User: What is the target?

Model: It is a DUF4258 domain-containing protein from the Parcubacteria group, possibly just one domain of it.

User: Where is the site, given these sequences?

Target: MKLNFIKTADKFLWTNHAQQKMRFYRLSESRVKRVVRHPARVERGIATETSACMQRGDSRKRKEEVWVMYQRKIQTSKDKIVIISAWRYPGVSPLGEPFPIPEDVLTDLKEFIREKAARC

Starting minibinder: MSAAPRPLTKAELRQLDRDFDEMIALLRRNGLGRPWKSPADRRRYRELMERVARAANLVFFNQ

Backbone model:
């Protein structure tokens, strides 16, 4: 039997934008890591090398999804997982259509891209 | 990757701003959490997402 003893020691890196959204949407690091590690849905994120992934977060009162957008940076020894943003979505987003990004998150994603462009 | 990373030009940054603004306007018109009411709006949103993704790809390799 072959056991997976090696946890890829993926390093989670938290952007300022992601930390702000996590505070706003009341999402812990543990919750965000769980979504990235065990997603129910994965989409291409704001760029080809980014991903947006989701888990259901339903409560007794309403249906909800928890979304995380991240970039995986492939390294020689271990990957780095840069968390770009995270949010809660009230409802169930339809498959086969663009996944919903709230207006406040879209605004932050634009700023994130502009910040990256400035560091070139 | 086929293209080398580079900064965005001023024109590309202005286009990025316009594209994001149009995406937000489309979302406001449609409302969150529902299927797209207008197939033309859905197509436009996808086009904008692809255009933004191309611009973003240029900068994400410059980490």
């Amino acid at each position: 039997m072959k056991l997976n003893f090696i946890k890829t020691a993926d390093k989670f890196l938290w952007t300022n934008h992601a930390q702000q959204k996590m505070r706003f949407y009341r999402l812990s690091e543990s919750r965000v890591k769980r979504v990235v590690r065990h997603p129910a849905r994965v989409e291409r994120g704001i760029a080809t090398e980014t991903s947006a992934c989701m888990q259901r977060g339903d409560s007794r009162k309403r249906k909800e999804e928890v979304w995380v957008m991240y970039q995986r940076k492939i390294q020689t020894s271990k990957d780095k997982i840069v968390i770009i943003s995270a949010w809660r979505y009230p409802g169930v987003s339809p498959l086969g259509e663009p996944f919903p990004i709230p207006e406040d998150v879209l605004t932050d994603l634009k700023e994130f891209i502009r910040e990256k462009a400035a560091r070139c | 990757m086929s293209a080398a990373p580079r900064p965005l030009t001023k024109a590309e940054l202005r286009q990025l701003d316009r594209d994001f603004d149009e995406m937000i306007a489309l979302l406001r018109r449609n409302g969150l959490g529902r299927p797209w009411k207008s197939p033309a709006d859905r197509r436009r949103y996808r086009e904008l997402m692809e255009r933004v993704a191309r611009a973003a790809n240029l900068v994400f390799f410059n980490q």

Model: The binder's two helices meet a target helix running from about Glu103 to Arg119, along with target loops around Ile46 and Pro98. All structures and binding effects here are computed estimates that only experiments could confirm. Each mutant is compared with the baseline, the best design so far.

User: What happens with Arg6 to Glu, Arg28 to Lys and Leu32 to Ile in the binder? Arg28 forms a salt bridge with target Glu103, while Arg6 and Leu32 graze target Cys120 and Tyr89, respectively.

Model: Predicted binding is much weaker. Glu6 has no stable partner, and Lys28 and Ile32 rest against Glu103 without a salt bridge. Losing that charge pair may matter, but the mutations aren't separated.

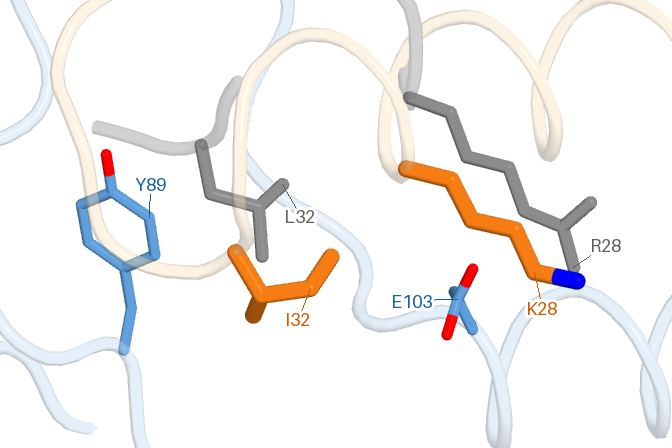
Arg28 to Lys and Leu32 to Ile near Tyr89 and Glu103, with old side chains gray, new ones orange and target residues blue. These views use one predicted model apiece and draw its polar contacts as dashes; the text counts only contacts that most of the models share.

User: And Leu32 to Met alone, at that light contact with Tyr89?

Model: Predicted binding is essentially unchanged, so the baseline stays. Met32 makes no lasting contact, suggesting that the light touch adds little.

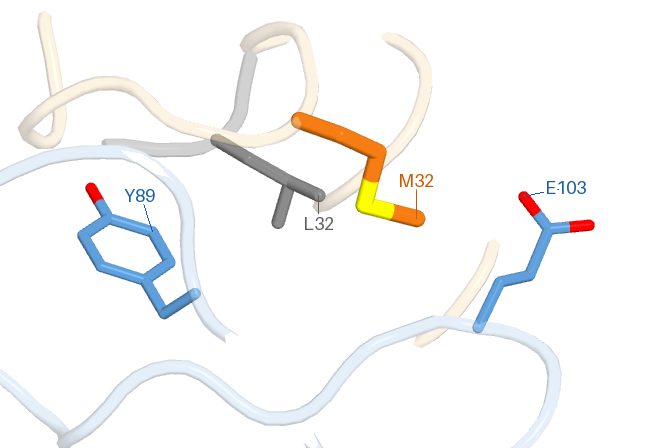
Leu32 to Met near target Tyr89 and Glu103.

User: Pro7, in the binder's opening loop, lies against target Cys120. What about Pro7 to Met?

Model: The calculation has no real preference, and Pro7 stays. Methionine keeps the contact, so either nonpolar side chain seems adequate.

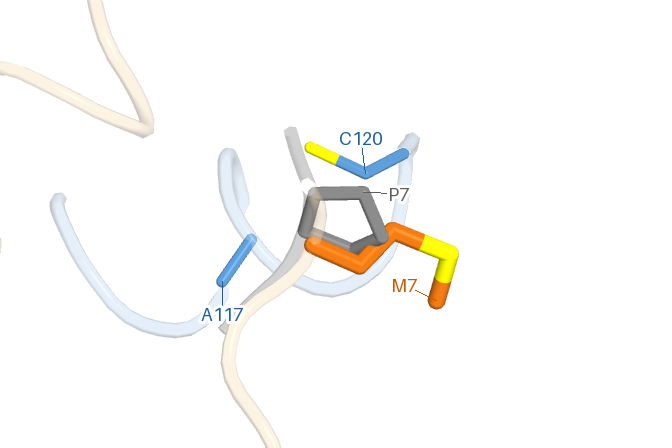
Pro7 to Met beside target Ala117 and Cys120.

User: Tyr45, in the second helix, sits on target Pro98. How does Tyr45 to Glu fare?

Model: It is predicted to impair binding. Glu45 only brushes Pro98, and binder Arg46 loses its hydrogen bond to the target's Gly96 backbone. An aromatic face probably covers proline better than a carboxylate can.

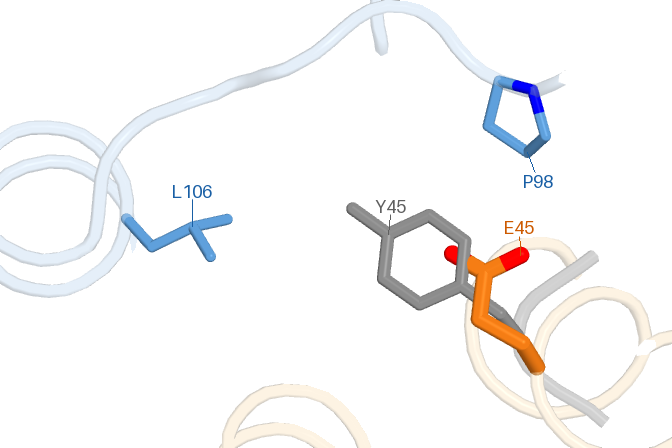
Tyr45 to Glu near target Pro98 and Leu106.

User: What about Asp17 to Arg, Asn57 to Phe and Phe60 to Met? On the target, Asp17 pairs with Arg114, Asn57 hydrogen-bonds to Thr48, and Phe60 touches Ile46, Ala47 and Phe112.

Model: The calculation strongly disfavors this mutant and cannot place it reliably. Arg17 could repel Arg114, and phenylalanine's side chain cannot replace those hydrogen bonds, though neither explanation is isolated.

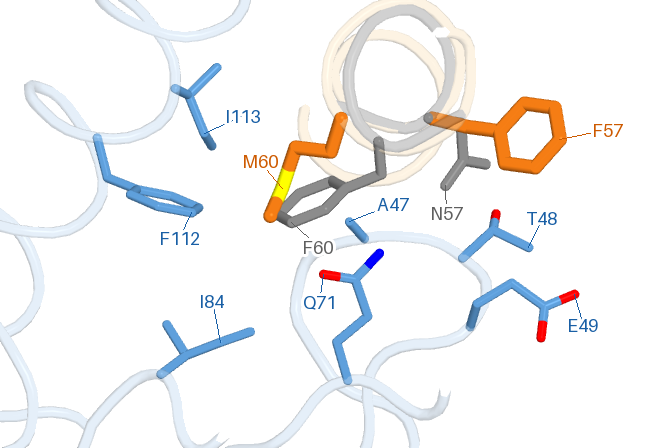
Phe60 to Met and Asn57 to Phe, with target Thr48, Gln71 and Phe112.

User: Take Glu50 to Gln, Ala53 to His and Phe60 to Gln. Glu50 pairs with target Arg44, Ala53 skims the target's Ile46 loop, and Phe60 meets that loop and Phe112.

Model: Predicted binding is far weaker. His53 hydrogen-bonds to the Ile46 backbone, but neither glutamine holds a contact. The lost salt bridge and nonpolar packing may outweigh the gain.

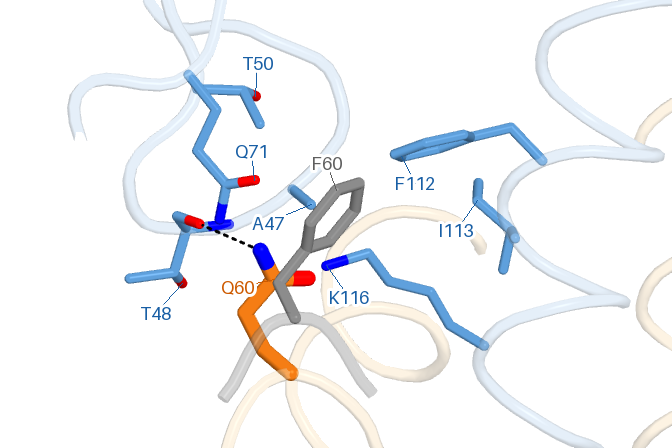
Phe60 to Gln near target Ala47, Gln71 and Phe112.

User: How about Arg42 to Ala, Met49 to Gln and Phe61 to Tyr? On the target, Arg42 pairs with Glu97 and covers Pro98, Met49 grazes Ile101, and Phe61 touches Glu49.

Model: This combination is disfavored by the calculation. Tyr61 still touches Glu49, but Ala42 and Gln49 make only glancing contacts around Pro98. The missing salt bridge is one plausible cause.

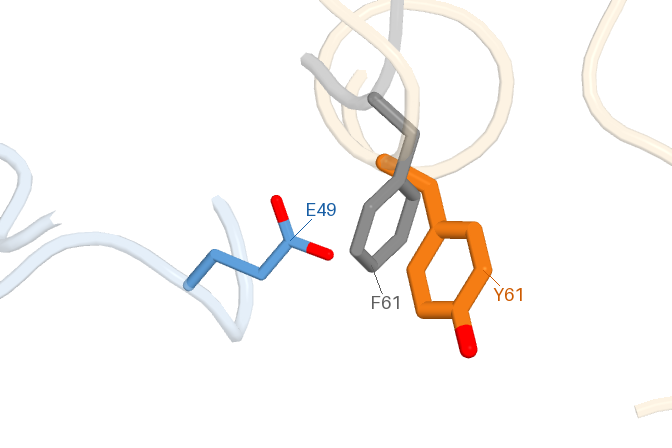
Phe61 to Tyr beside target Glu49.

User: And Phe20 to Tyr, Glu50 to Gln and Phe61 to Ser? Phe20, in the first helix, nestles among target Ile46, Leu106, Leu109, Lys110 and Ile113. The others meet target Arg44 and Glu49.

Model: Binding is predicted to suffer badly, and no dependable arrangement emerges. Burying a hydroxyl in that largely hydrophobic pocket could be costly, although the other mutations may contribute.

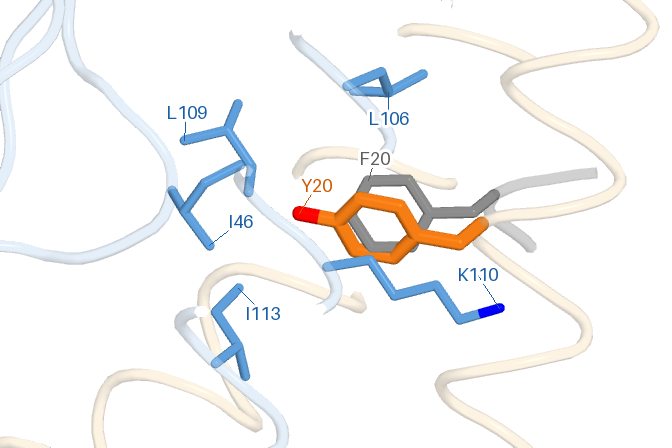
Phe20 to Tyr among target Ile46, Leu106, Leu109, Lys110 and Ile113.

User: Ala56, in the second helix, fits against target Ala47 and Ile113. What does Ala56 to Arg do?

Model: Predicted binding is much weaker, with the binder's placement uncertain. A long, charged side chain probably cannot fit where the methyl group sits.

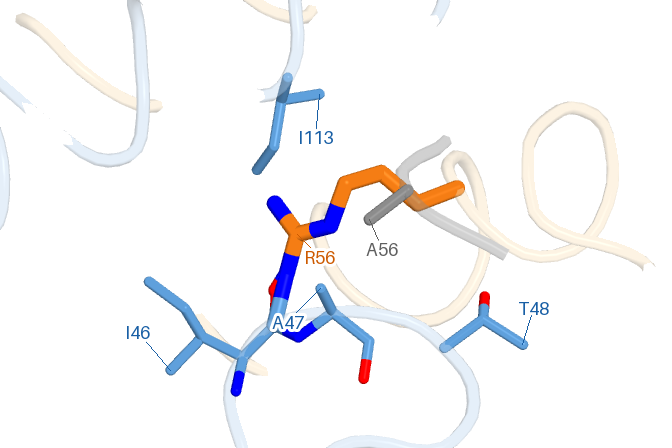
Ala56 to Arg near target Ala47 and Ile113.

User: What about Ala56 to Lys, against the same residues?

Model: It is heavily disfavored by the calculation too. Lys56 only brushes target Thr48, and binder Leu16 and Val59 lose contacts with the target helix. Both substitutions suggest a need for something small and uncharged.

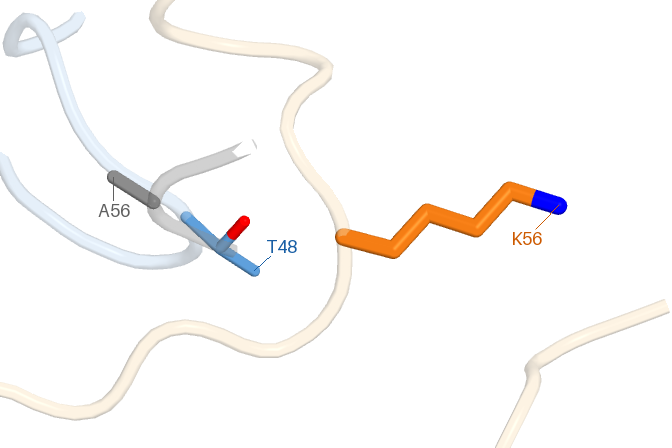
Ala56 to Lys near target Thr48, with the old binder laid onto the new pose.

User: Consider Ile24 to Phe, Ala53 to Glu and Phe60 to Tyr. On the target, Ile24 touches Glu103 and Leu106, Ala53 skims the Ile46 loop, and Phe60 reaches Ile46, Ala47 and Phe112.

Model: Together they are predicted to impair binding severely. Phe24 meets Leu106 and Thr107, Glu53 pairs with target Arg44, and Tyr60 rests on target Gln71 instead of Phe112. Binder Phe20 and Met23 lose packing, so the added bulk may spoil the fit.

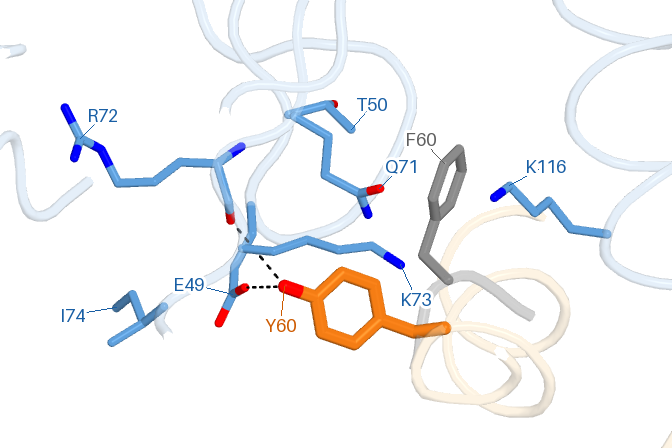
Phe60 to Tyr near target Gln71, Lys73 and Lys116.

User: Asn57 hydrogen-bonds to target Thr48, including its backbone. What about Asn57 to Asp?

Model: Predicted binding is stronger, making this the new baseline. Asp57 keeps the same interactions, while binder Phe61 leaves target Glu49. A carboxylate may accept those hydrogen bonds better, but the contacts alone don't explain the gain.

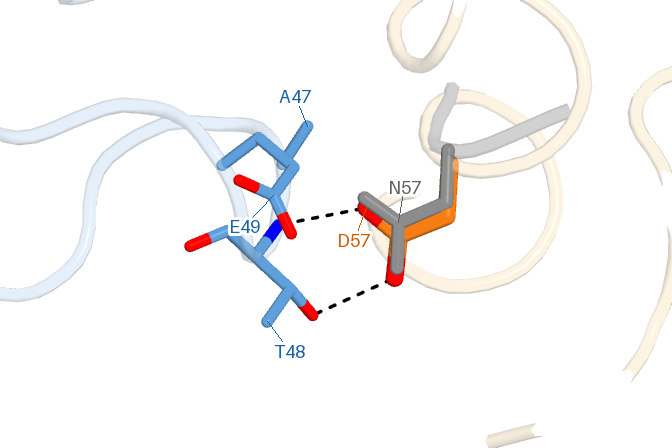
Asn57 to Asp beside target Ala47, Thr48 and Glu49.

User: How does Tyr45 to Trp do, where the ring covers target Pro98?

Model: The prediction is about level, so Tyr45 stays. Trp45 keeps Pro98 and also reaches target Leu106. Either aromatic ring appears to serve, unlike glutamate.

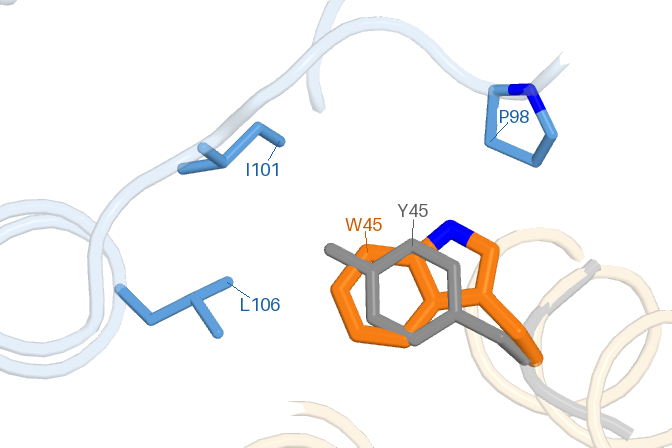
Tyr45 to Trp near target Pro98, Ile101 and Leu106.

User: Val59, ending the second helix, touches target Lys116, Ala117 and Cys120. What about Val59 to Pro?

Model: Predicted binding becomes far weaker. Pro59 holds no contact, the binder shifts, and its Phe60 leaves target Phe112. Proline lacks a backbone NH and probably distorts this helical turn.

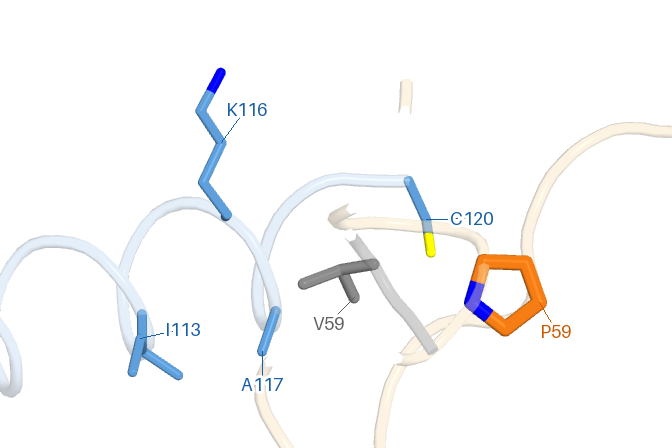
Val59 to Pro near target Lys116, Ala117 and Cys120.

User: And Ile24 to Lys, Leu27 to Val and Phe60 to Met? On the target, Ile24 touches Glu103 and Leu106, Leu27 touches Leu106, and Phe60 now meets Ala47, Thr50, Ile84, Phe112 and Lys116.

Model: This mutant is favored by the calculation and becomes the baseline, retaining Asp57. Lys24 keeps the old packing and adds a hydrogen bond to target Thr107. Val27 loses contact, Met60 keeps Phe112, and binder Gln63 gains a backbone hydrogen bond to target Lys73. The new polar contacts may help, but no single mutation can take the credit.

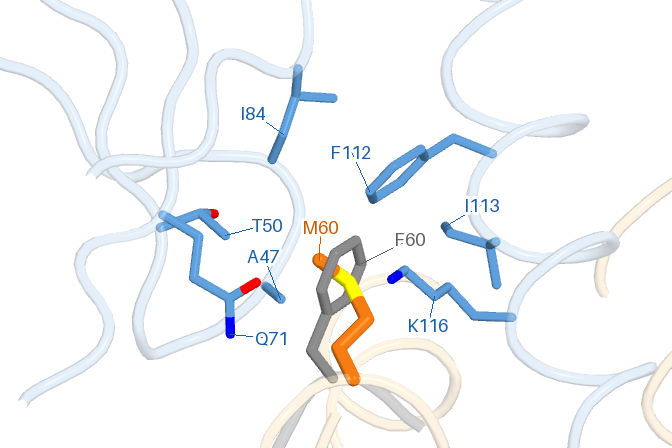
Phe60 to Met near target Ile84, Phe112 and Lys116.

User: What about Lys24 to Ile, Asp57 to Asn and Met60 to Phe? Their target partners include Thr107, Thr48 and Phe112, respectively.

Model: Predicted binding is weaker. Ile24 lacks the Thr107 hydrogen bond, Asn57 keeps the Thr48 bonds, and Phe60 packs more widely. This fits the earlier preference for Asp57, and suggests that broader contact need not help.

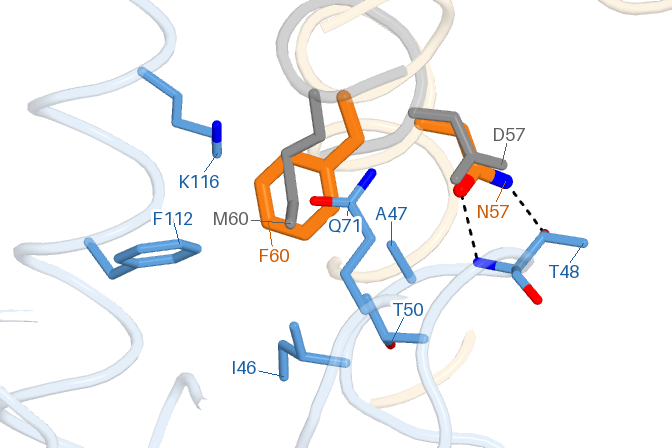
Met60 to Phe and Asp57 to Asn near target Thr48, Gln71 and Phe112.

User: Which design is best overall?

Model: The one carrying Ile24 to Lys, Leu27 to Val, Asn57 to Asp and Phe60 to Met. Its predicted binding is far stronger than the starting design's, and its interface is modelled with confidence.

Final sequence: MSAAPRPLTKAELRQLDRDFDEMKALVRRNGLGRPWKSPADRRRYRELMERVARAADLVMFNQ

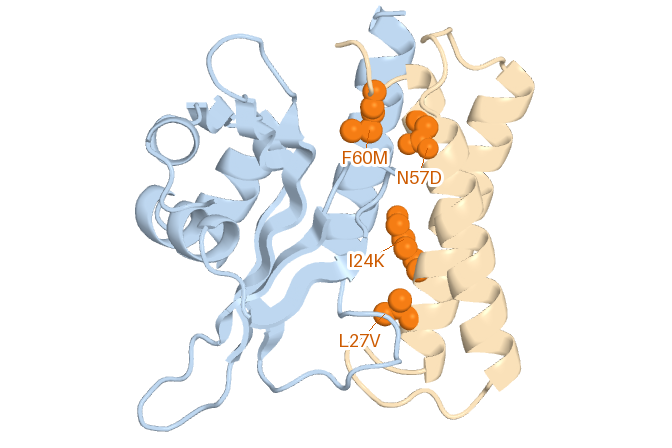
The final complex, with the target pale blue, the binder pale orange and side chains that differ from the start as orange spheres.

User: What does this target want from a binder?

Model: The predictions favor a nonpolar center, with binder Phe20 in the pocket between target Ile46, Leu106 and Ile113, a small Ala56 against Ala47 and Ile113, and Val59 along the target helix. They also favor an aromatic at binder position 45 over target Pro98, and Asp57 hydrogen-bonding to target Thr48. Lys24 and Met60 are supported only as part of a combination.

Around that center, the best model pairs binder Asp17 with target Lys110 and Arg114, Arg28 with Glu103, and Arg42 with Glu97. These charges look worth keeping, though none is changed alone. Binder positions 7 and 32 tolerate methionine.

The calculations argue against long, charged side chains at 56, proline at 59 and glutamate at 45. Less certainly, since the evidence comes from combined mutations, they discourage polar groups at 20 and 60.